Researcher: The surface this nanobody covers is a patch of helices and adjoining loops on D,D-heptose 1,7-bisphosphate phosphatase from Bacillota.

The target sequence is: MTTPNIRNVPTQAVFIDRDGTIGGSDKIEYPGEMQLFDGVAESISTLSQHGFKLFGFTNQPGITAGHSTVEAFQQEMKHFGIEHTYVCPHPAHEQCKCRKPRPDMLIQAAEDHQLKLEQCIVIGDRWSDMVAARAAGCLCALVMTGAGMRAMEEDRFRWDTMEADYVATDFNDAVKWIVQRRVQPMQE

The starting binder is: QVQLQESGGGLVQPGGSLRLSCAASGFTFSDETMYWVRQAPEKGLEWVSTIVYIGDRTYYKDSVKGRFTVSRDNAKNTLYLQMNSLKPEDAAQYYCATYLFLGDDAEQYRGQGTQVTVSS

How do they meet?

Modeller: All structures and binding effects here are computed, not measured. Numbering is sequential along each chain, not by an antibody scheme.

In the binder's CDR3, Y99 rests on target V131 and hydrogen-bonds to T161 and the R158 backbone, while F101 and A106 meet target P101. Binder V37, L45, Q108 and R110 gather around target D160 and T161. From CDR1 and CDR2, T33 and Y59 lie against target A135 and G137, respectively.

Researcher: Does V52→I/D56→G/Y99→F leave the binder's affinity intact?

Modeller: No, predicted affinity drops. In CDR2, I52 reaches target I107, while position 56 stays free. F99 fits against target W127, V131 and M162 but lacks tyrosine's hydrogen bonds. That loss may matter, though the substitutions cannot be separated here. The starting design remains the parent, the best so far, on which each step builds.

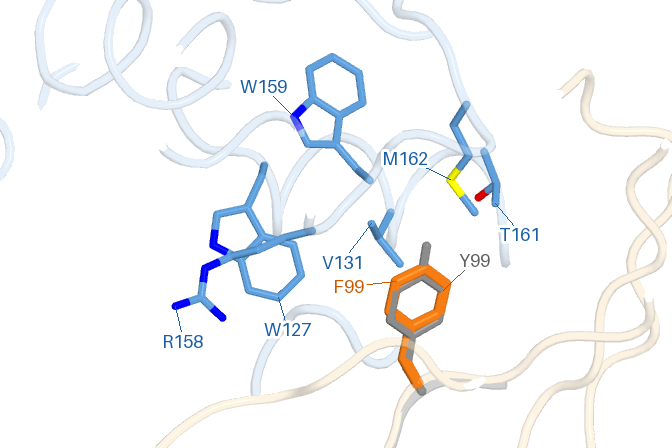
Y99→F, with the old side chain gray, the new one orange, and target residues including W127, V131 and R158 blue. Throughout, dashed lines are the polar contacts of just the one model drawn; only those that persist from model to model count as bonds in the text.

Researcher: Might the V52→A/I54→L/F101→Q variant bind more poorly?

Modeller: Yes, poorer binding is expected. The CDR2 positions lose their faint contacts with target A135 and I107. Q101 hydrogen-bonds to the target's A92 backbone but gives up the ring's packing on P101 and R102, and binder Y99 loses its bond to target T161. No substitution can be blamed individually.

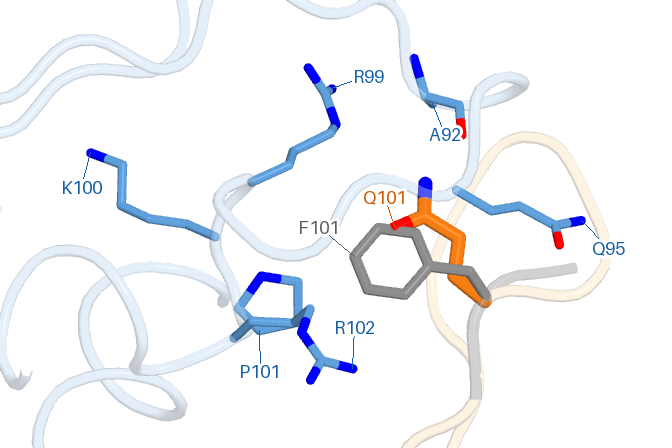
F101→Q beside target A92, P101 and R102.

Researcher: Would T50→E compromise the hold on the target?

Modeller: Yes, it is predicted to weaken severely. T50 in CDR2 only grazes target R134, and with glutamate there is no reliable placement of the binder, so contacts cannot explain the result. A longer, charged side chain may simply not fit here.

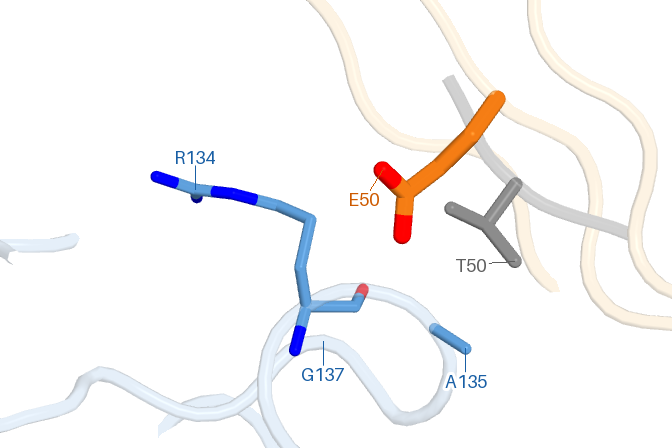
T50→E with target R134, A135 and G137.

Researcher: Suppose Y53→F were present. Would this be a poorer binder?

Modeller: No, it should be about as good as before. Y53 in CDR2 has no stable partner, whereas phenylalanine settles against target P103 and I107. That nonpolar contact brings no clear advantage, so tyrosine stays.

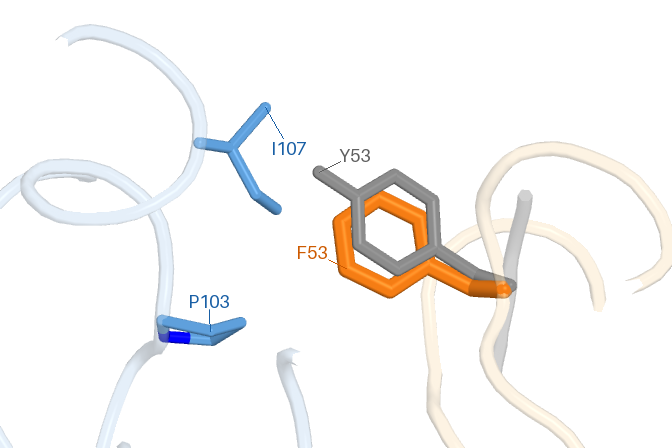
Y53→F near target P103 and I107, with the old binder laid onto the new pose.

Researcher: Which binds more tightly, the Q108→K variant or the parent?

Modeller: The parent, by prediction. Q108 in CDR3 hydrogen-bonds to target D160 and leans on T161. Lysine instead forms a salt bridge with D160 and a bond to the target's F157 backbone. Contacts appear elsewhere too, but binder Y99 loses its bond to T161. Pairing charges may not repay the cost of taking them out of water.

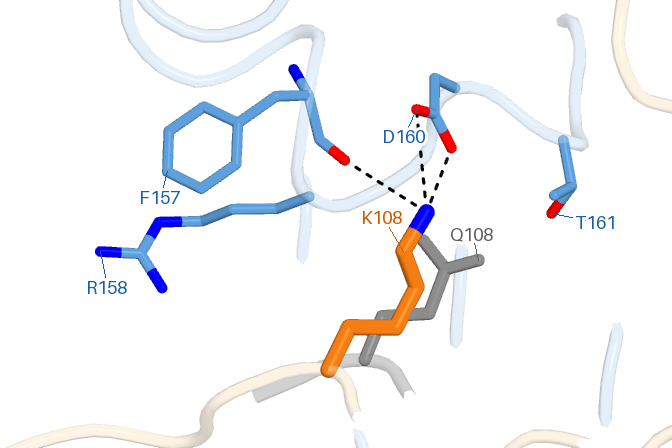
Q108→K beside target F157, D160 and T161.

Researcher: Briefly, how does E32→Q fare against the parent?

Modeller: About equally, as modelled. E32 in CDR1 has no lasting contact, while glutamine hydrogen-bonds to target R102, as does the backbone of binder D31. However, binder F101 leaves R102, and Y99 and Q108 lose contacts with target T161. Gains and losses may cancel, and the substitution is not kept.

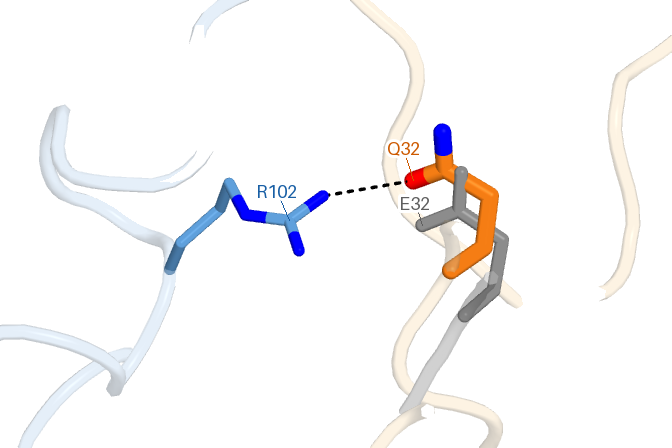
E32→Q with target R102.

Researcher: Does Y59→A leave affinity intact?

Modeller: Predicted affinity actually rises greatly, and this becomes the parent. The CDR2 tyrosine lies against target G137, whereas alanine only brushes R134 and G137. Binder D31 gains contacts with target K97 and R102, and framework W47 makes a backbone-to-backbone hydrogen bond with target T161, though Y99 and Q108 lose contacts there. Removing the ring may let the binder seat better, but similar shifts accompany E32→Q without benefit, so the contacts explain this only partly.

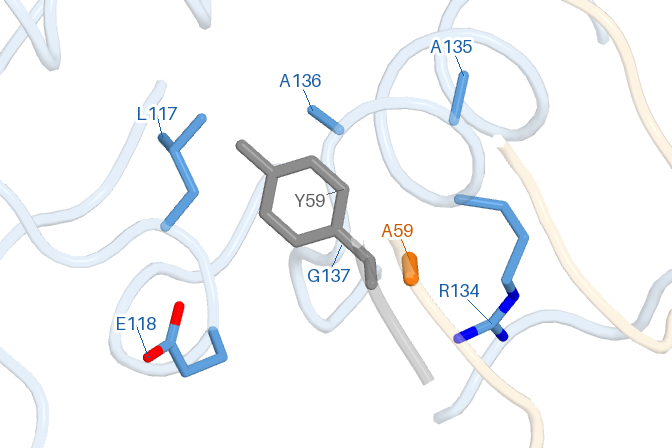
Y59→A near target L117, R134 and G137.

Researcher: Might Y99→F on its own be expected to bind more poorly?

Modeller: Yes, much poorer binding is expected. In this parent, Y99 sits against target P101, W127 and V131 and hydrogen-bonds to the R158 backbone. Phenylalanine trades P101 for M162 and cannot make that bond. Binder D31 and F101 also lose packing, suggesting that the hydroxyl helps position this version of the binder.

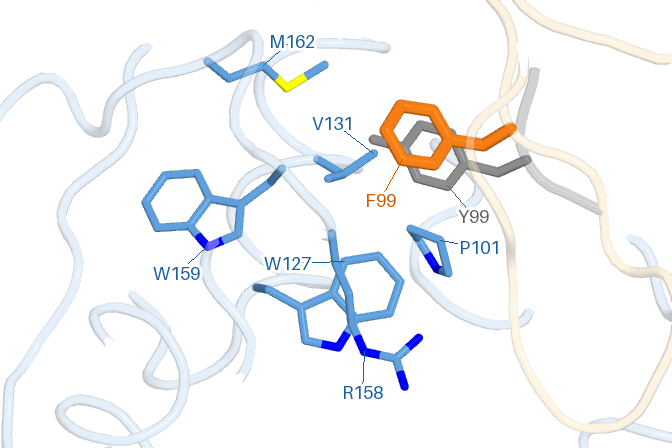
Y99→F among target P101, W127, V131, R158 and M162.

Researcher: Would E107→Y be likely to loosen the hold?

Modeller: Yes, a looser hold is predicted. E107 in CDR3 forms a salt bridge with target R158, which tyrosine scarcely reaches. Hydrogen bonds from binder F101 to target Q95 and from binder Q108 to target D160 also disappear. The charge pair probably steadies the loop in this parent.

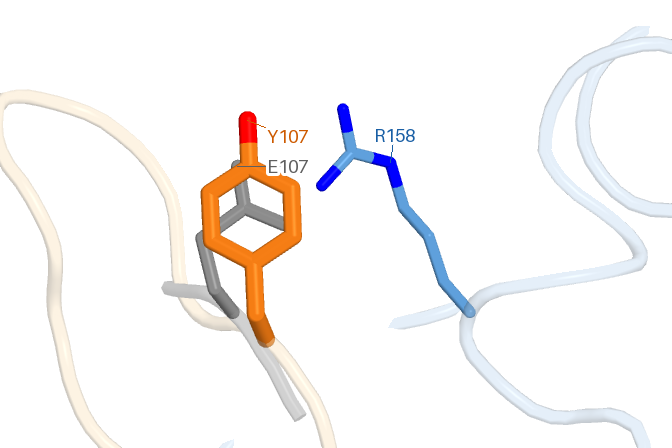
E107→Y with target R158.

Researcher: Suppose the binder carried F101→Y. Would it be a poorer one?

Modeller: Yes, a poorer one in the predictions. F101 now contacts target A92, R99, P101 and R102. Tyrosine keeps the backbone bond to target Q95, leans on that residue and bonds to the R99 backbone, but no longer packs against A92 or R99. Binder D31 also slips off target K97. Accommodating the hydroxyl seems to cost more than it returns.

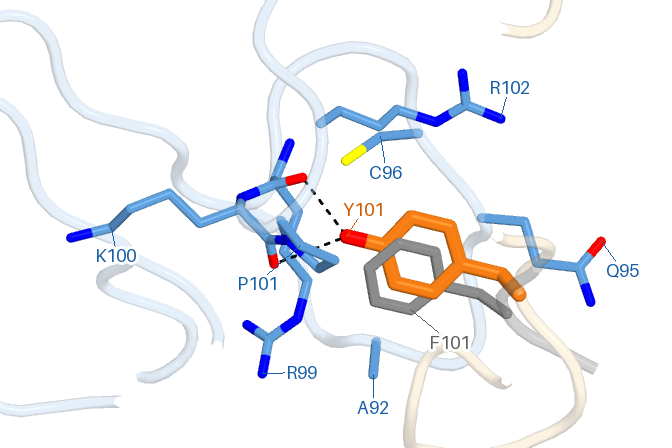
F101→Y among target A92, Q95, R99, P101 and R102.

Researcher: Compare Y35→W/V52→I/Y99→F with the parent: which binds more tightly?

Modeller: The variant is predicted to, and all three substitutions carry forward. In CDR1, Y35 touches target A135 and M162, while the larger tryptophan also spans V131, R134 and T161. I52 meets target I107, as valine does in the parent. F99 keeps target W127 and V131 but loses P101 and the R158 bond. Since Y99→F alone is harmful, tryptophan's broader packing may compensate, although this step does not isolate it.

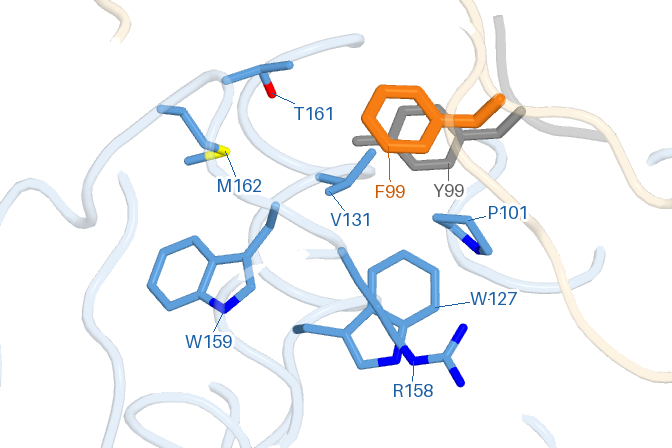
Y99→F with target W127, V131, R158 and M162.

Researcher: How does A106→K fare against this parent?

Modeller: Far worse, as computed. The CDR3 alanine tucks against target P101, while lysine finds no stable partner. Binder F99 loses target W127, which binder E107 now touches, and binder F101 loses target R99. A small side chain probably lets this loop lie close to the surface.

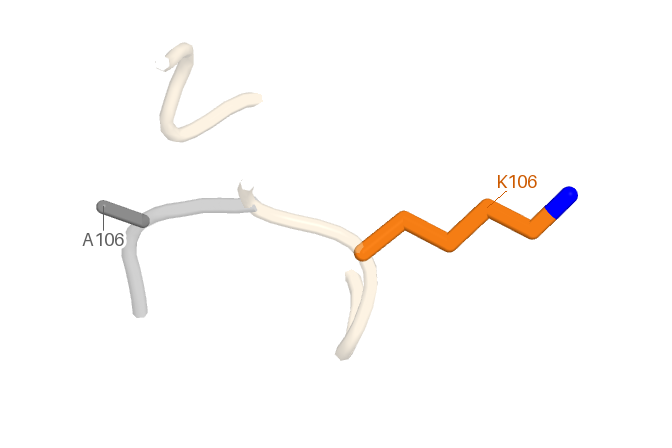
A106→K with the old binder laid onto the new pose, and no target residue close enough to draw.

Researcher: Does affinity survive W35→Y?

Modeller: No, predicted affinity falls sharply. Tyrosine retains only target A135, giving up V131, R134, T161 and M162. Binder F99 picks up M162 and Q108 bonds to T161, apparently without making up the difference. This isolates W35 as important alongside I52 and F99, probably because its larger ring fills the space better.

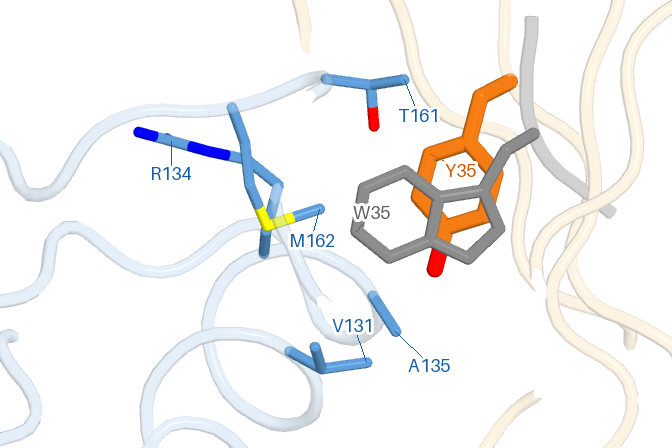
W35→Y beside target V131, R134, A135, T161 and M162.

Researcher: Might F101→N weaken binding?

Modeller: No, it is expected to bind better, and it becomes the parent. Asparagine gives up the ring's broad packing, but hydrogen-bonds to the target's A92 backbone and rests on Q95. The backbone bond to Q95 now comes from binder G103. Glutamine also bonds to A92 in an earlier, poorer combination, so that bond is no guarantee; the shorter amide may suit the loop's shape.

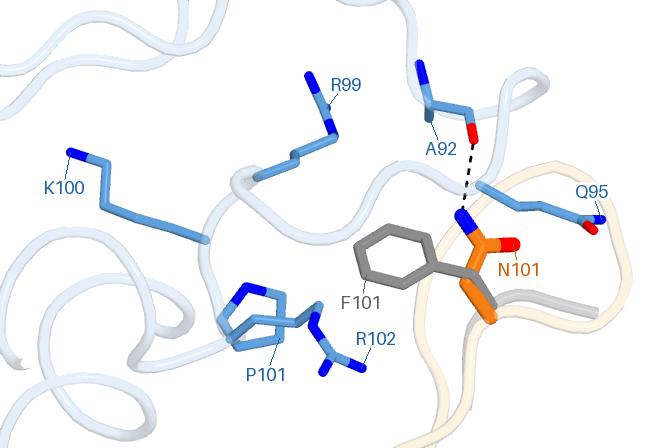
F101→N near target A92, Q95, R99 and P101.

Researcher: Would D104→F in the binder compromise its hold?

Modeller: Unlikely; the modelled hold stays about the same. Either side chain at this CDR3 position merely skims target A92 and H93, which may be why the chemistry matters little. Binder Y53 gains packing against the target's own D104, without clear benefit. The parent stays.

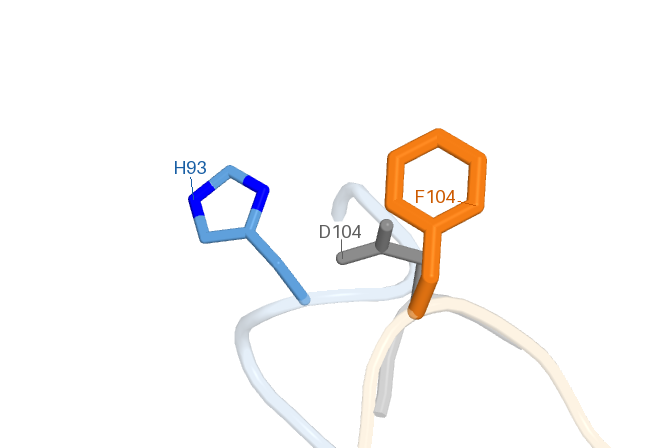
Binder D104→F beside target H93.

Researcher: Suppose T33→F/W35→Y/N101→F were present. Would the binder be poorer?

Modeller: Yes, far poorer by prediction. F33 in CDR1 adds target P103 to its A135 contact. Y35 bonds to target T161 but abandons V131, R134 and A135, and F101 regains target P101 and R102 while losing the A92 bond. A salt bridge forms between binder D105 and target R158, but the one between binder R110 and target D160 breaks. Both reversions undo residues favored in single substitutions, so F33 cannot be judged.

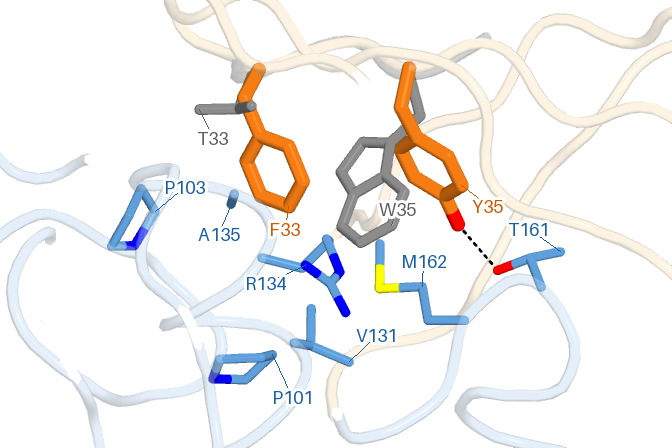
W35→Y/T33→F with target P103, V131, A135 and T161.

Researcher: Between binder D104→E and the parent, which binds more tightly?

Modeller: Neither; they look equivalent in the predictions, so aspartate stays. Glutamate keeps the charge and, despite its extra length, remains at the fringe of target A92 and H93.

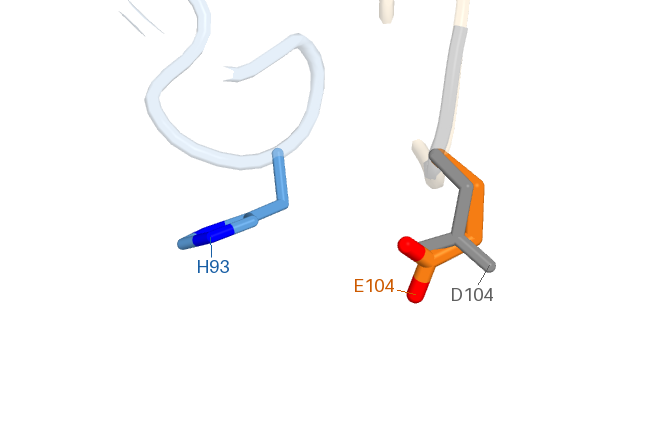
Binder D104→E beside target H93.

Researcher: How does Y53→N/F99→H/N101→W fare?

Modeller: It is predicted to fare far worse. N53 loses the hydrogen bond that Y53 now makes to target D104. H99 keeps target W127 and V131 and bonds to the R158 backbone. W101 spreads over target A92, Q95, R99 and P101, but the A92 bond goes, as does binder G103's bond to Q95. CDR3 gains further polar contacts at target F157 and R158, while binder W35 and Q108 lose packing on target T161. The new contacts may come at the expense of fit, with no single cause identifiable.

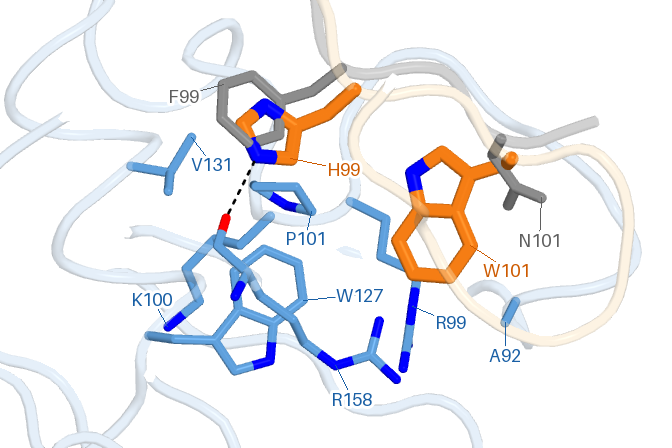
N101→W/F99→H among target A92, P101, W127, V131 and R158.

Researcher: Which design is best overall?

Modeller: The one carrying Y35→W/V52→I/Y59→A/Y99→F/F101→N. It is predicted to bind far better than the start, with a confidently modelled interface.

Its sequence is: QVQLQESGGGLVQPGGSLRLSCAASGFTFSDETMWWVRQAPEKGLEWVSTIIYIGDRTAYKDSVKGRFTVSRDNAKNTLYLQMNSLKPEDAAQYYCATFLNLGDDAEQYRGQGTQVTVSS

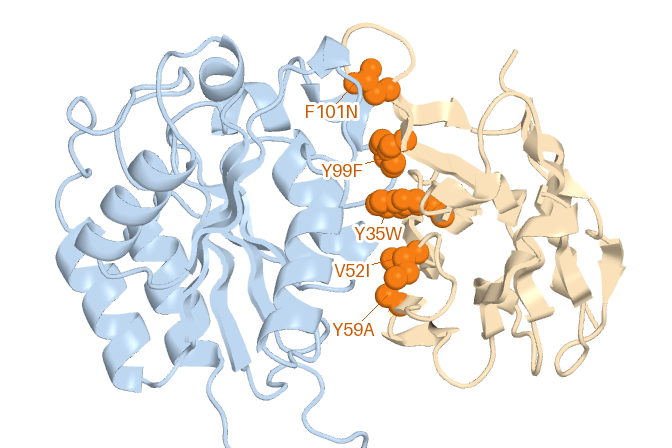
The whole final complex, with the target pale blue, the binder pale orange and side chains that differ from the start as orange spheres.

Researcher: What does this target want from a binder?

Modeller: The predictions favor a nonpolar core, with binder W35 across target V131, A135 and M162, F99 against W127 and V131, and I52 on I107. Phenylalanine at 99 appears in an improved design only together with W35; beside Y35, tyrosine is preferred.

Polar contacts surround that core. Binder N101 and G103 bond to target A92 and Q95, binder D31 and E32 pair with target K97 and R102, and binder Q108 and R110 hold target D160. Framework V37, L45 and W47 support the target's D160 to M162 loop.

On the binder, the predictions favor alanine at 59 and 106 and a short amide at 101, and tolerate the changes tried at 104. They disfavor glutamate at 50, lysine at 106 or 108, and tyrosine at 101 or 107. An added hydrogen bond or salt bridge is not enough by itself, so weigh it against what the rest of the interface gives up.